The starting design was a 122-residue nanobody (VHH) modelled against MT0529, an uncharacterized protein from Mycobacterium tuberculosis.

Target sequence: MSRPQVELLTRAGCAICVRVAEQLAELSSELGFDMMTIDVDVAASTGNPGLRAEFGDRLPVVLLDGREHSYWEVDEHRLRADIARSTFGSPPDKRLP

Starting nanobody: DVQLVESGGGLVQPGGSLRLSCAASGFTSDNRLMGWFRQAPGKEREFIGAIAWKTGIAFYAVSVKGRFTISRDNSKNTLYLQMNSLRPEDTAVYYCAAAVIPPEAPTNEVYWGQGTLVTVSS

The predicted pose of the binder on its target:
């Protein structure tokens, strides 16, 4: 859909991952983006090893619309700006009836 | 019906200040983002910054950080852009925008104002 999608890549026992997840949840409530958390080890064990292979050495990783946005922390100012840009999109044609 | 009406544009000398207003009507929820964009002649529309209406937290594009301030008056349903230390390259039509960010179900609904001209000229 057109809502920005934020994914947080995590691993069990990662205290920083928990704090980053809480920060993103608060931002999601404020900014209206869709959010999900993905445990890269669970994903690998269930047939999707690519996230761990690409990102597993620098968790937690924040993805915005599938692209790495930050790691170890939320780049909050930049995330807010990028979410807003995506949310507003292009203005509609001025000649709409 | 949702309407956004910008005002406060005009001619200002370099180094000067202006405050733009965007009067909003027809919204039934504070669950929205409101923001400012600008478009100089021959250029693409540029994001300036936005505010989360519920929290009042504002954020900005790097190009204007430190010179522009976004605020809102919830009781008047009005968004503001305070512009300081204006430069000729700030000359543009300034647009107010709003995005209703409903939970879960529908796509975002986005509304745009008609724009207000700001000219920075010596």
């Amino acid at each position: 859909m057109s809502r920005p999608q934020v994914e947080l890549l995590t691993r069990a026992g990662c205290a920083i991952c928990v704090r980053v997840a809480e920060q993103l949840a608060e931002l999601s409530s404020e900014l209206g983006f869709d959010m999900m958390t993905i445990d890269v080890d669970v994903a690998a064990s269930t047939g999707n090893p690519g996230l761990r292979a690409e990102f597993g050495d620098r968790l937690p990783v924040v993805l915005l619309d599938g692209r790495e946005h930050s790691y170890w922390e939320v780049d909050e100012h930049r995330l807010r700006a990028d979410i807003a840009r995506s949310t507003f999109g292009s203005p509609p044609d001025k000649r709409l009836p | 019906d949702v309407q956004l009406v910008e005002s406060g544009g005009g001619l200002v000398q370099p180094g000067g200040s202006l405050r733009l207003s965007c009067a909003a009507s027809g919204f039934t929820s504070d669950n929205r983002l409101m923001g400012w964009f600008r478009q100089a002649p021959g250029k693409e529309r540029e994001f300036i910054g936005a505010i989360a209406w519920k929290t009042g937290i504002a954020f900005y594009a790097v190009s204007v950080k430190g010179r522009f301030t976004i605020s809102r008056d919830n009781s008047k349903n009005t968004l503001y852009l305070q512009m300081n230390s204006l430069r000729p390259e700030d000359t543009a039509v300034y647009y107010c925008a709003a995005a209703v960010i409903p939970p879960e179900a529908p796509t975002n609904e986005v509304y745009w104002g008609q724009g207000t001209l700001v000219t920075v000229s010596s």

Residues are numbered sequentially along each chain, not by an antibody scheme. All structures and binding effects here were predicted, and none was measured experimentally.

The nanobody sat across two helical stretches of the target. Its CDR2 met target Glu30 through Ala52 and Thr55, while its Phe47 and Phe59 lay against the helix carrying target Ala81 and Ala84. Binder Phe37, Ala97, Ala99 and Val110 surrounded target Phe88. Each mutant was made from, and compared with, the best design so far, called the parent.

## Mutant 1: T55S

T55S ranked level with the starting design and was not kept. In CDR2, serine preserved threonine's hydrogen bond to target Glu30 but gave up the packing against it, suggesting that the methyl group contributed little.

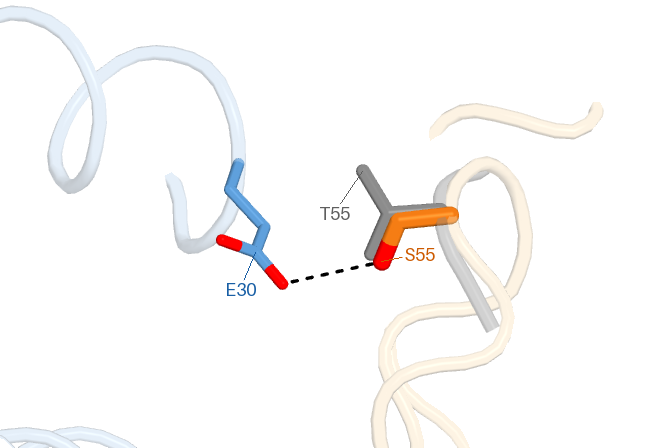
T55S beside target Glu30, with the old side chain in gray, the new one in orange and the target in blue. Throughout, dashed lines are the polar contacts of just the one model drawn; the text counts only contacts that most of the models share.

## Mutant 2: P102D

P102D was slightly favored by the calculation and became the parent. The CDR3 proline had only grazed target Arg3, whereas aspartate hydrogen-bonded to it through the binder backbone. Binder Asn108 also gained a hydrogen bond to the backbone of target Gly32. Removing the rigid proline ring may have let the loop settle against the target.

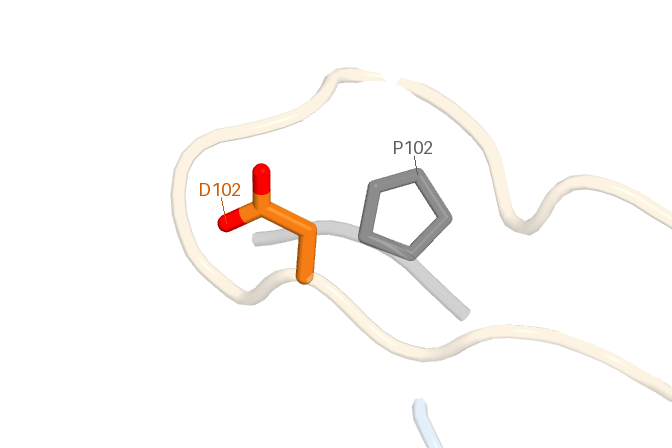
P102D, with no target residue near enough to be drawn.

## Mutant 3: N108W

N108W was strongly disfavored and was dropped. In CDR3, asparagine had rested against target Arg3 and bonded to the Gly32 backbone. Tryptophan spread over target Arg3, Pro4, Gly32 and Thr87 but lost that bond. Broader contact apparently could not replace a compact polar fit.

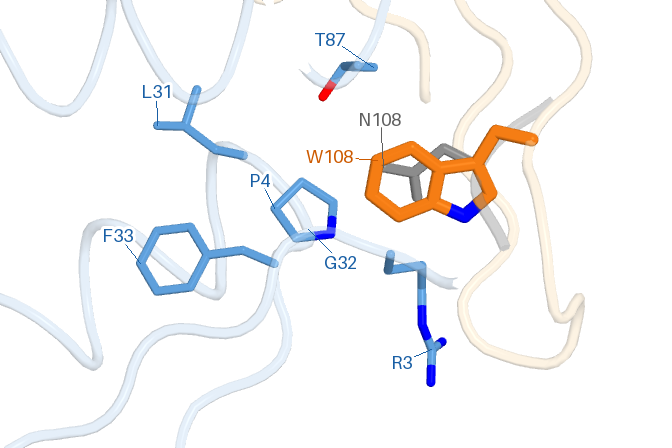
N108W among target Arg3, Pro4, Gly32 and Thr87.

## Mutant 4: A105T

With A105T the ranking hardly moved, so the parent stayed. This CDR3 position went from a glancing contact with target Arg3 to a backbone hydrogen bond, and binder Pro106 also bonded to Arg3. The added bonds brought no evident benefit.

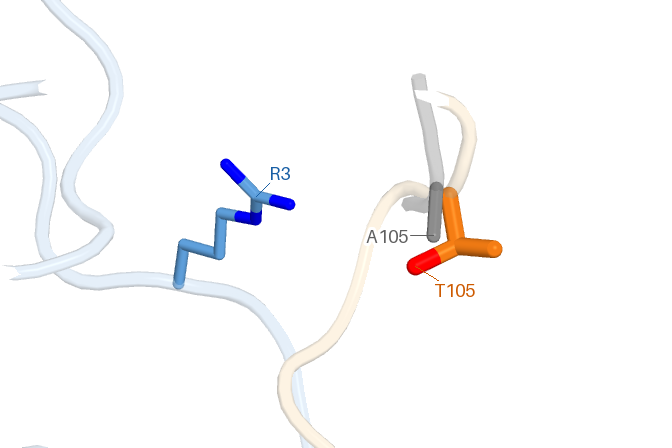
A105T next to target Arg3.

## Mutant 5: A52S

A52S outperformed the parent in silico and was carried forward. Alanine in CDR2 had simply leaned on target Glu30. Serine kept that contact and added a hydrogen bond, probably helping because its hydroxyl gave the acidic residue a partner with little extra bulk.

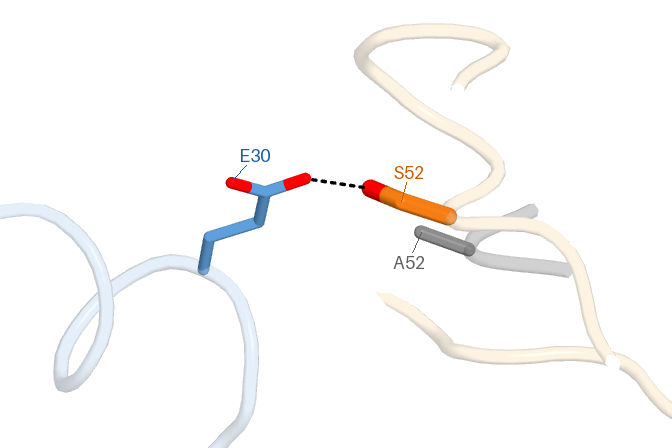
A52S beside target Glu30.

## Mutant 6: A98R

The calculation disfavored A98R, and it was set aside. Both residues at this CDR3 position only skimmed target Phe88. Elsewhere, binder Arg45 left target Pro91 while binder Tyr111 bonded to target Lys94. These shifts did not clearly explain the loss.

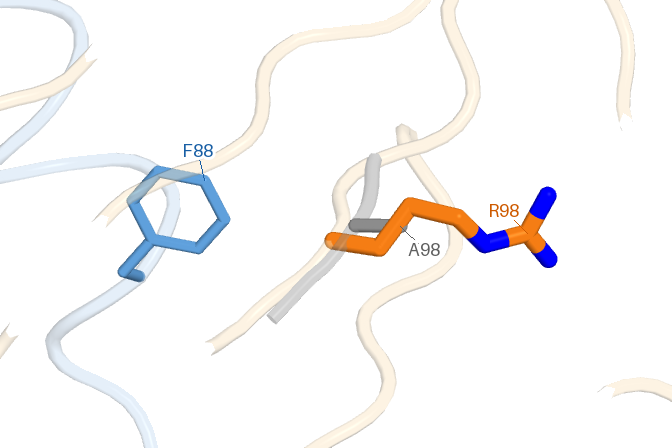
A98R near target Phe88.

## Mutant 7: R32I+E104D+E109P

R32I+E104D+E109P was computed to be about neutral and was not adopted. Neither position 32 in CDR1 nor positions 104 and 109 in CDR3 held a lasting contact with the target before or after, consistent with that indifference.

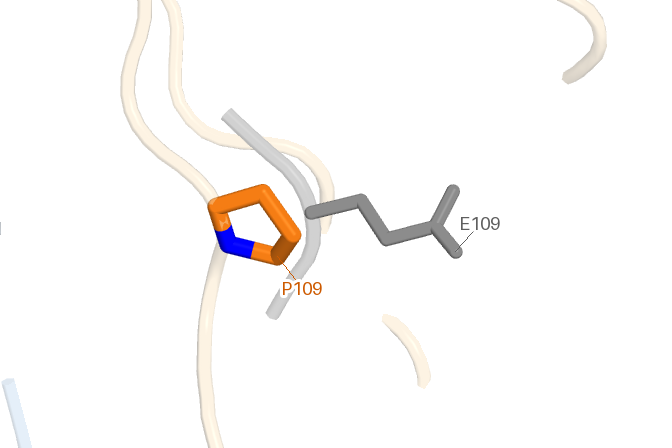
E109P, with no target residue within drawing range.

## Mutant 8: P103H+N108Q+V110I

P103H+N108Q+V110I, all in CDR3, ranked alongside the parent, which was retained. His103 hydrogen-bonded to the backbone of target Ser28 and touched Gly32, where proline had made only faint contacts. Gln108 lost the bond to target Gly32, and Ile110 kept target Phe88 but left Thr87. Binder Ser52 also lost its bond to target Glu30. Gains and losses may have cancelled.

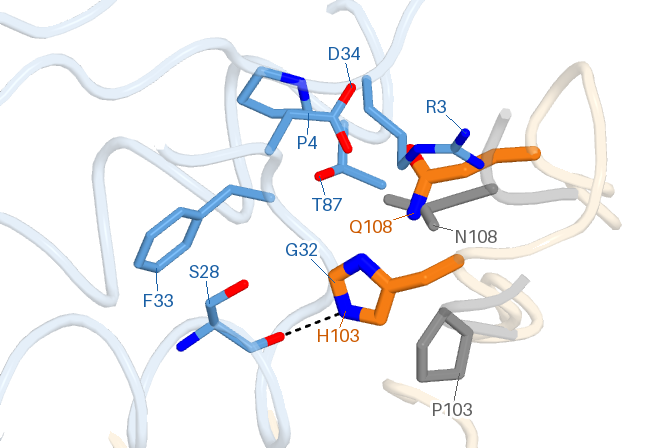
N108Q and P103H with target Arg3, Ser28, Gly32 and Thr87.

## Mutant 9: A97Y

The A97Y mutant was predicted to bind more weakly and was discarded. At the base of CDR3, tyrosine contacted target Phe88 as alanine had, but binder Phe47 and Phe59 both lost target Ala81. The larger ring may have shifted the nanobody along the helix.

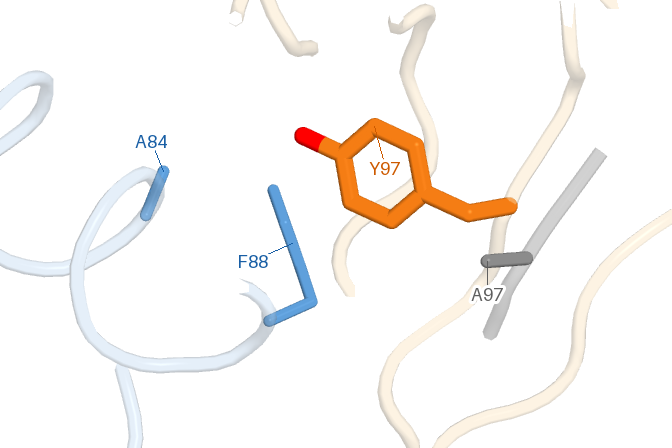
A97Y beside target Ala84 and Phe88.

## Mutant 10: N108Q

N108Q on its own ranked worse, so asparagine stayed. Glutamine still touched target Thr87 but lost Arg3 and the hydrogen bond to the Gly32 backbone. An extra methylene probably misplaced the amide, a cost that the accompanying mutations in mutant 8 may have offset.

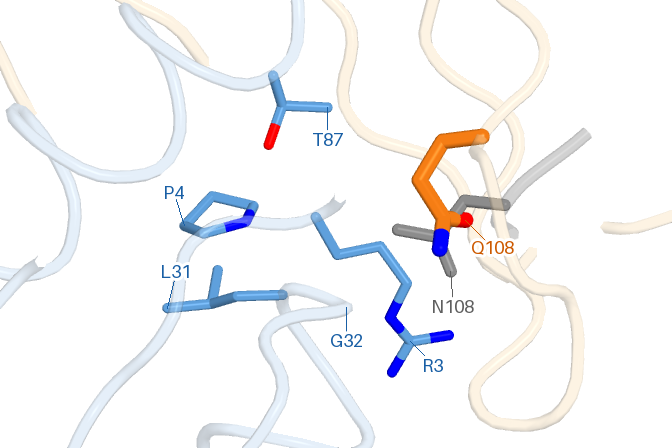
N108Q among target Arg3, Gly32 and Thr87.

## Mutant 11: S52V

S52V was computed to be unfavorable and was not kept. Valine lay against target Glu30 but had no hydroxyl to offer it, and binder Thr55 lost its own bond to Glu30. Together with A52S, this suggested a preference for a small hydrogen-bond donor here.

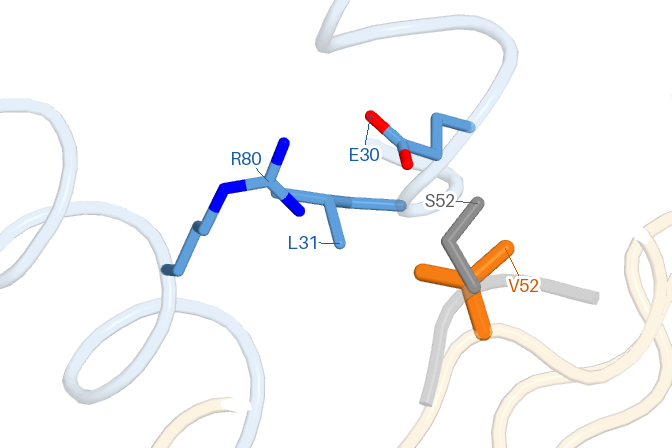
S52V with target Glu30, Leu31 and Arg80.

## Mutant 12: K54R

K54R ranked slightly better and became the parent. The CDR2 lysine had no persistent target contact, whereas arginine rested against target Glu30. Its broad, positively charged end may suit that acidic neighbor, although no salt bridge was seen.

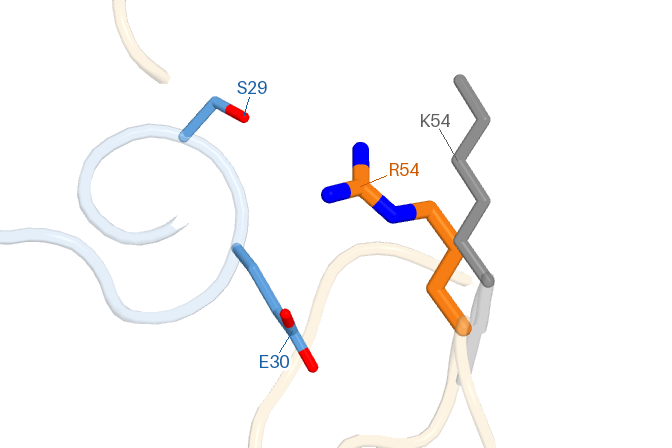
K54R near target Ser29 and Glu30.

## Mutant 13: R32I+R54K+I57K

R32I+R54K+I57K underperformed by a wide margin in silico and was rejected. Position 32 stayed out of contact, and Lys54 gave up target Glu30. In CDR2, Ile57 had packed against target Arg80, and lysine now put a like charge beside it. Binder Ser52 and Thr55 also lost their bonds to Glu30. Repulsion was a plausible cause, but I57K was not tested alone.

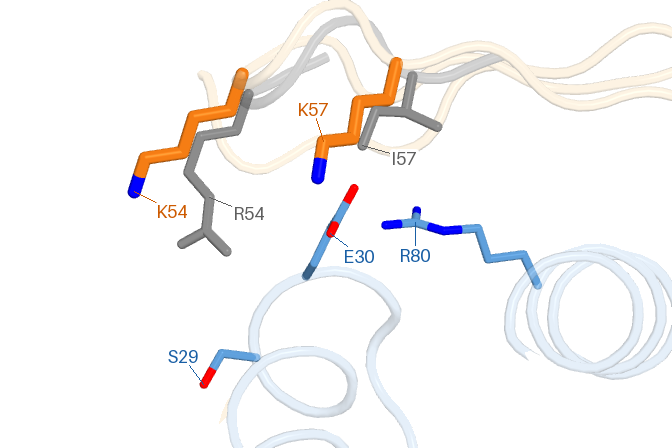
I57K and R54K with target Ser29, Glu30 and Arg80.

## Mutant 14: M34V+T55N+D102E

The calculation was indifferent to M34V+T55N+D102E, and the parent stood. Position 34 in CDR1 remained off the interface. Asn55 preserved the hydrogen bond to target Glu30, and Glu102 the backbone bond to target Arg3, which may be why the set was tolerated.

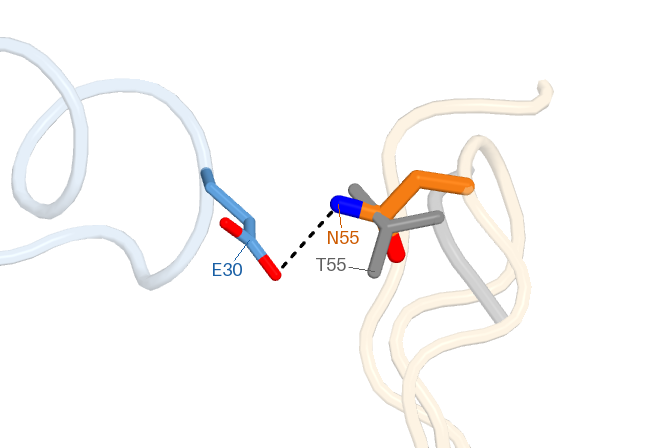
T55N beside target Glu30.

## Mutant 15: T55R+I57H+D102N

T55R+I57H+D102N ranked worse and was dropped. Arg55 traded threonine's hydrogen bond for a salt bridge with target Glu30, and Asn102 kept the backbone bond to target Arg3. His57 largely withdrew from target Arg80, and binder Asn31 lost its bond to the backbone of target Ser29. The salt bridge did not rescue the combination, and no single mutation could be blamed.

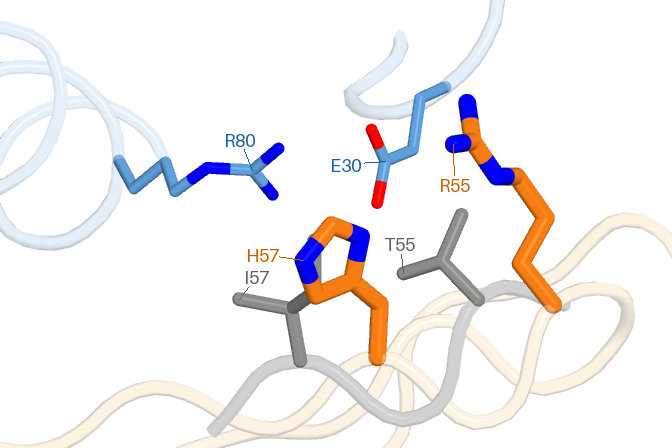
T55R and I57H with target Glu30 and Arg80.

## Mutant 16: G35M+R54H+F59E

G35M+R54H+F59E was computed to be highly unfavorable and was discarded. In the parent, Gly35 in CDR1 lay at the edge of target Phe88, Arg54 touched target Glu30, and Phe59 in CDR2 covered target Arg80, Ala81 and Ala84. The mutant could not be placed reliably, so its contacts offered no explanation.

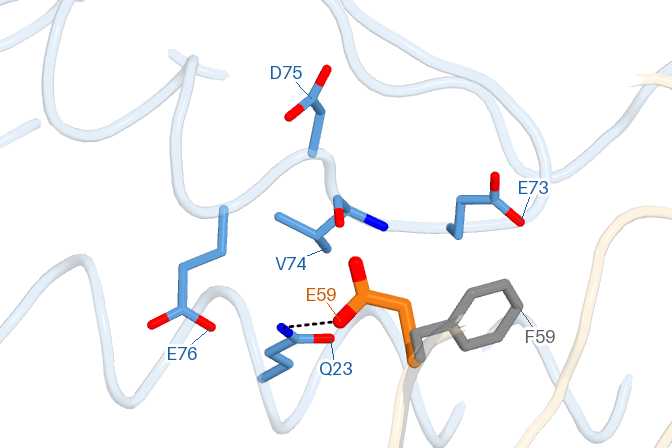
F59E, with the old binder laid onto the new pose, near target Gln23, Glu73, Val74, Asp75 and Glu76.

## Mutant 17: R32I+F59A+E109D

R32I+F59A+E109D was predicted to bind more tightly and became the parent. Positions 32 and 109 had no stable target contact before or after. Ala59 kept target Arg80 and Ala81 and exchanged Ala84 for His77. A smaller side chain may have let CDR2 approach the helix more closely, although the gain could be assigned only to the three mutations together.

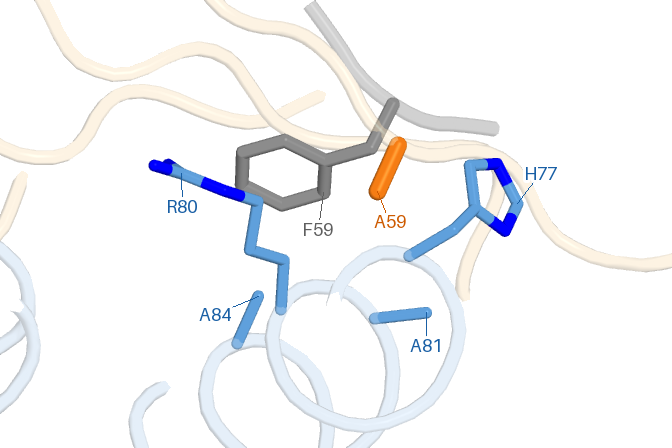
F59A against target His77, Arg80, Ala81 and Ala84.

## Mutant 18: T107E

T107E left the ranking essentially unchanged and was not kept. In CDR3, threonine's packing against target Met1 gave way to a hydrogen bond between glutamate and target Ser2, apparently an even trade.

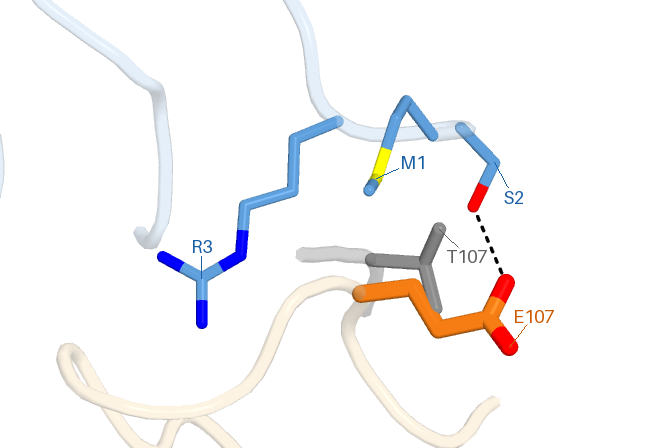
T107E beside target Met1, Ser2 and Arg3.

## The final design

Mutant 17 was the best overall. It carried R32I+A52S+K54R+F59A+P102D+E109D, ranked far better than the starting design, and had a confidently predicted interface.

Final nanobody: DVQLVESGGGLVQPGGSLRLSCAASGFTSDNILMGWFRQAPGKEREFIGAISWRTGIAAYAVSVKGRFTISRDNSKNTLYLQMNSLRPEDTAVYYCAAAVIDPEAPTNDVYWGQGTLVTVSS

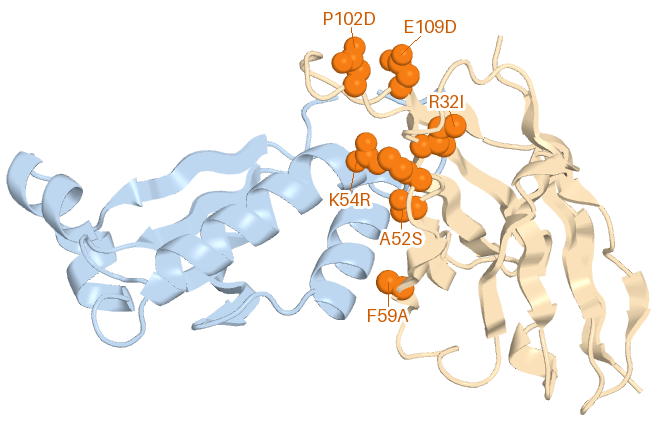
The final complex, with the target in pale blue, the binder in pale orange and the side chains that differ from the start as orange spheres.

## What the predictions favored

At target Glu30, the predictions favored small hydrogen-bond donors in CDR2: serine at 52, and threonine or serine at 55. Arginine at 54 helped slightly, although its contact did not persist in the final model. Along the helix around target Arg80, the best design used nonpolar Phe47, Ile57 and Ala59, with a backbone bond from binder Tyr60 to target His77. The support for alanine at 59 came only from a combined mutant.

Target Phe88 was enclosed by binder Leu33, Phe37, Ala97, Ala99, Val110 and Trp112, with alanine preferred over tyrosine at 97. Near target Arg3 and Gly32, the calculation favored a CDR3 with asparagine at 108 and, more mildly, a backbone-bonding residue such as aspartate in place of proline at 102.

The predictions argued against longer or bulkier side chains at binder positions 97, 98 and 108, against valine at 52 and, less certainly, against a positive charge at 57 facing target Arg80. Extra contacts alone did not ensure a better ranking, so the favored course was to preserve the compact polar fits and the hydrophobic enclosure of target Phe88.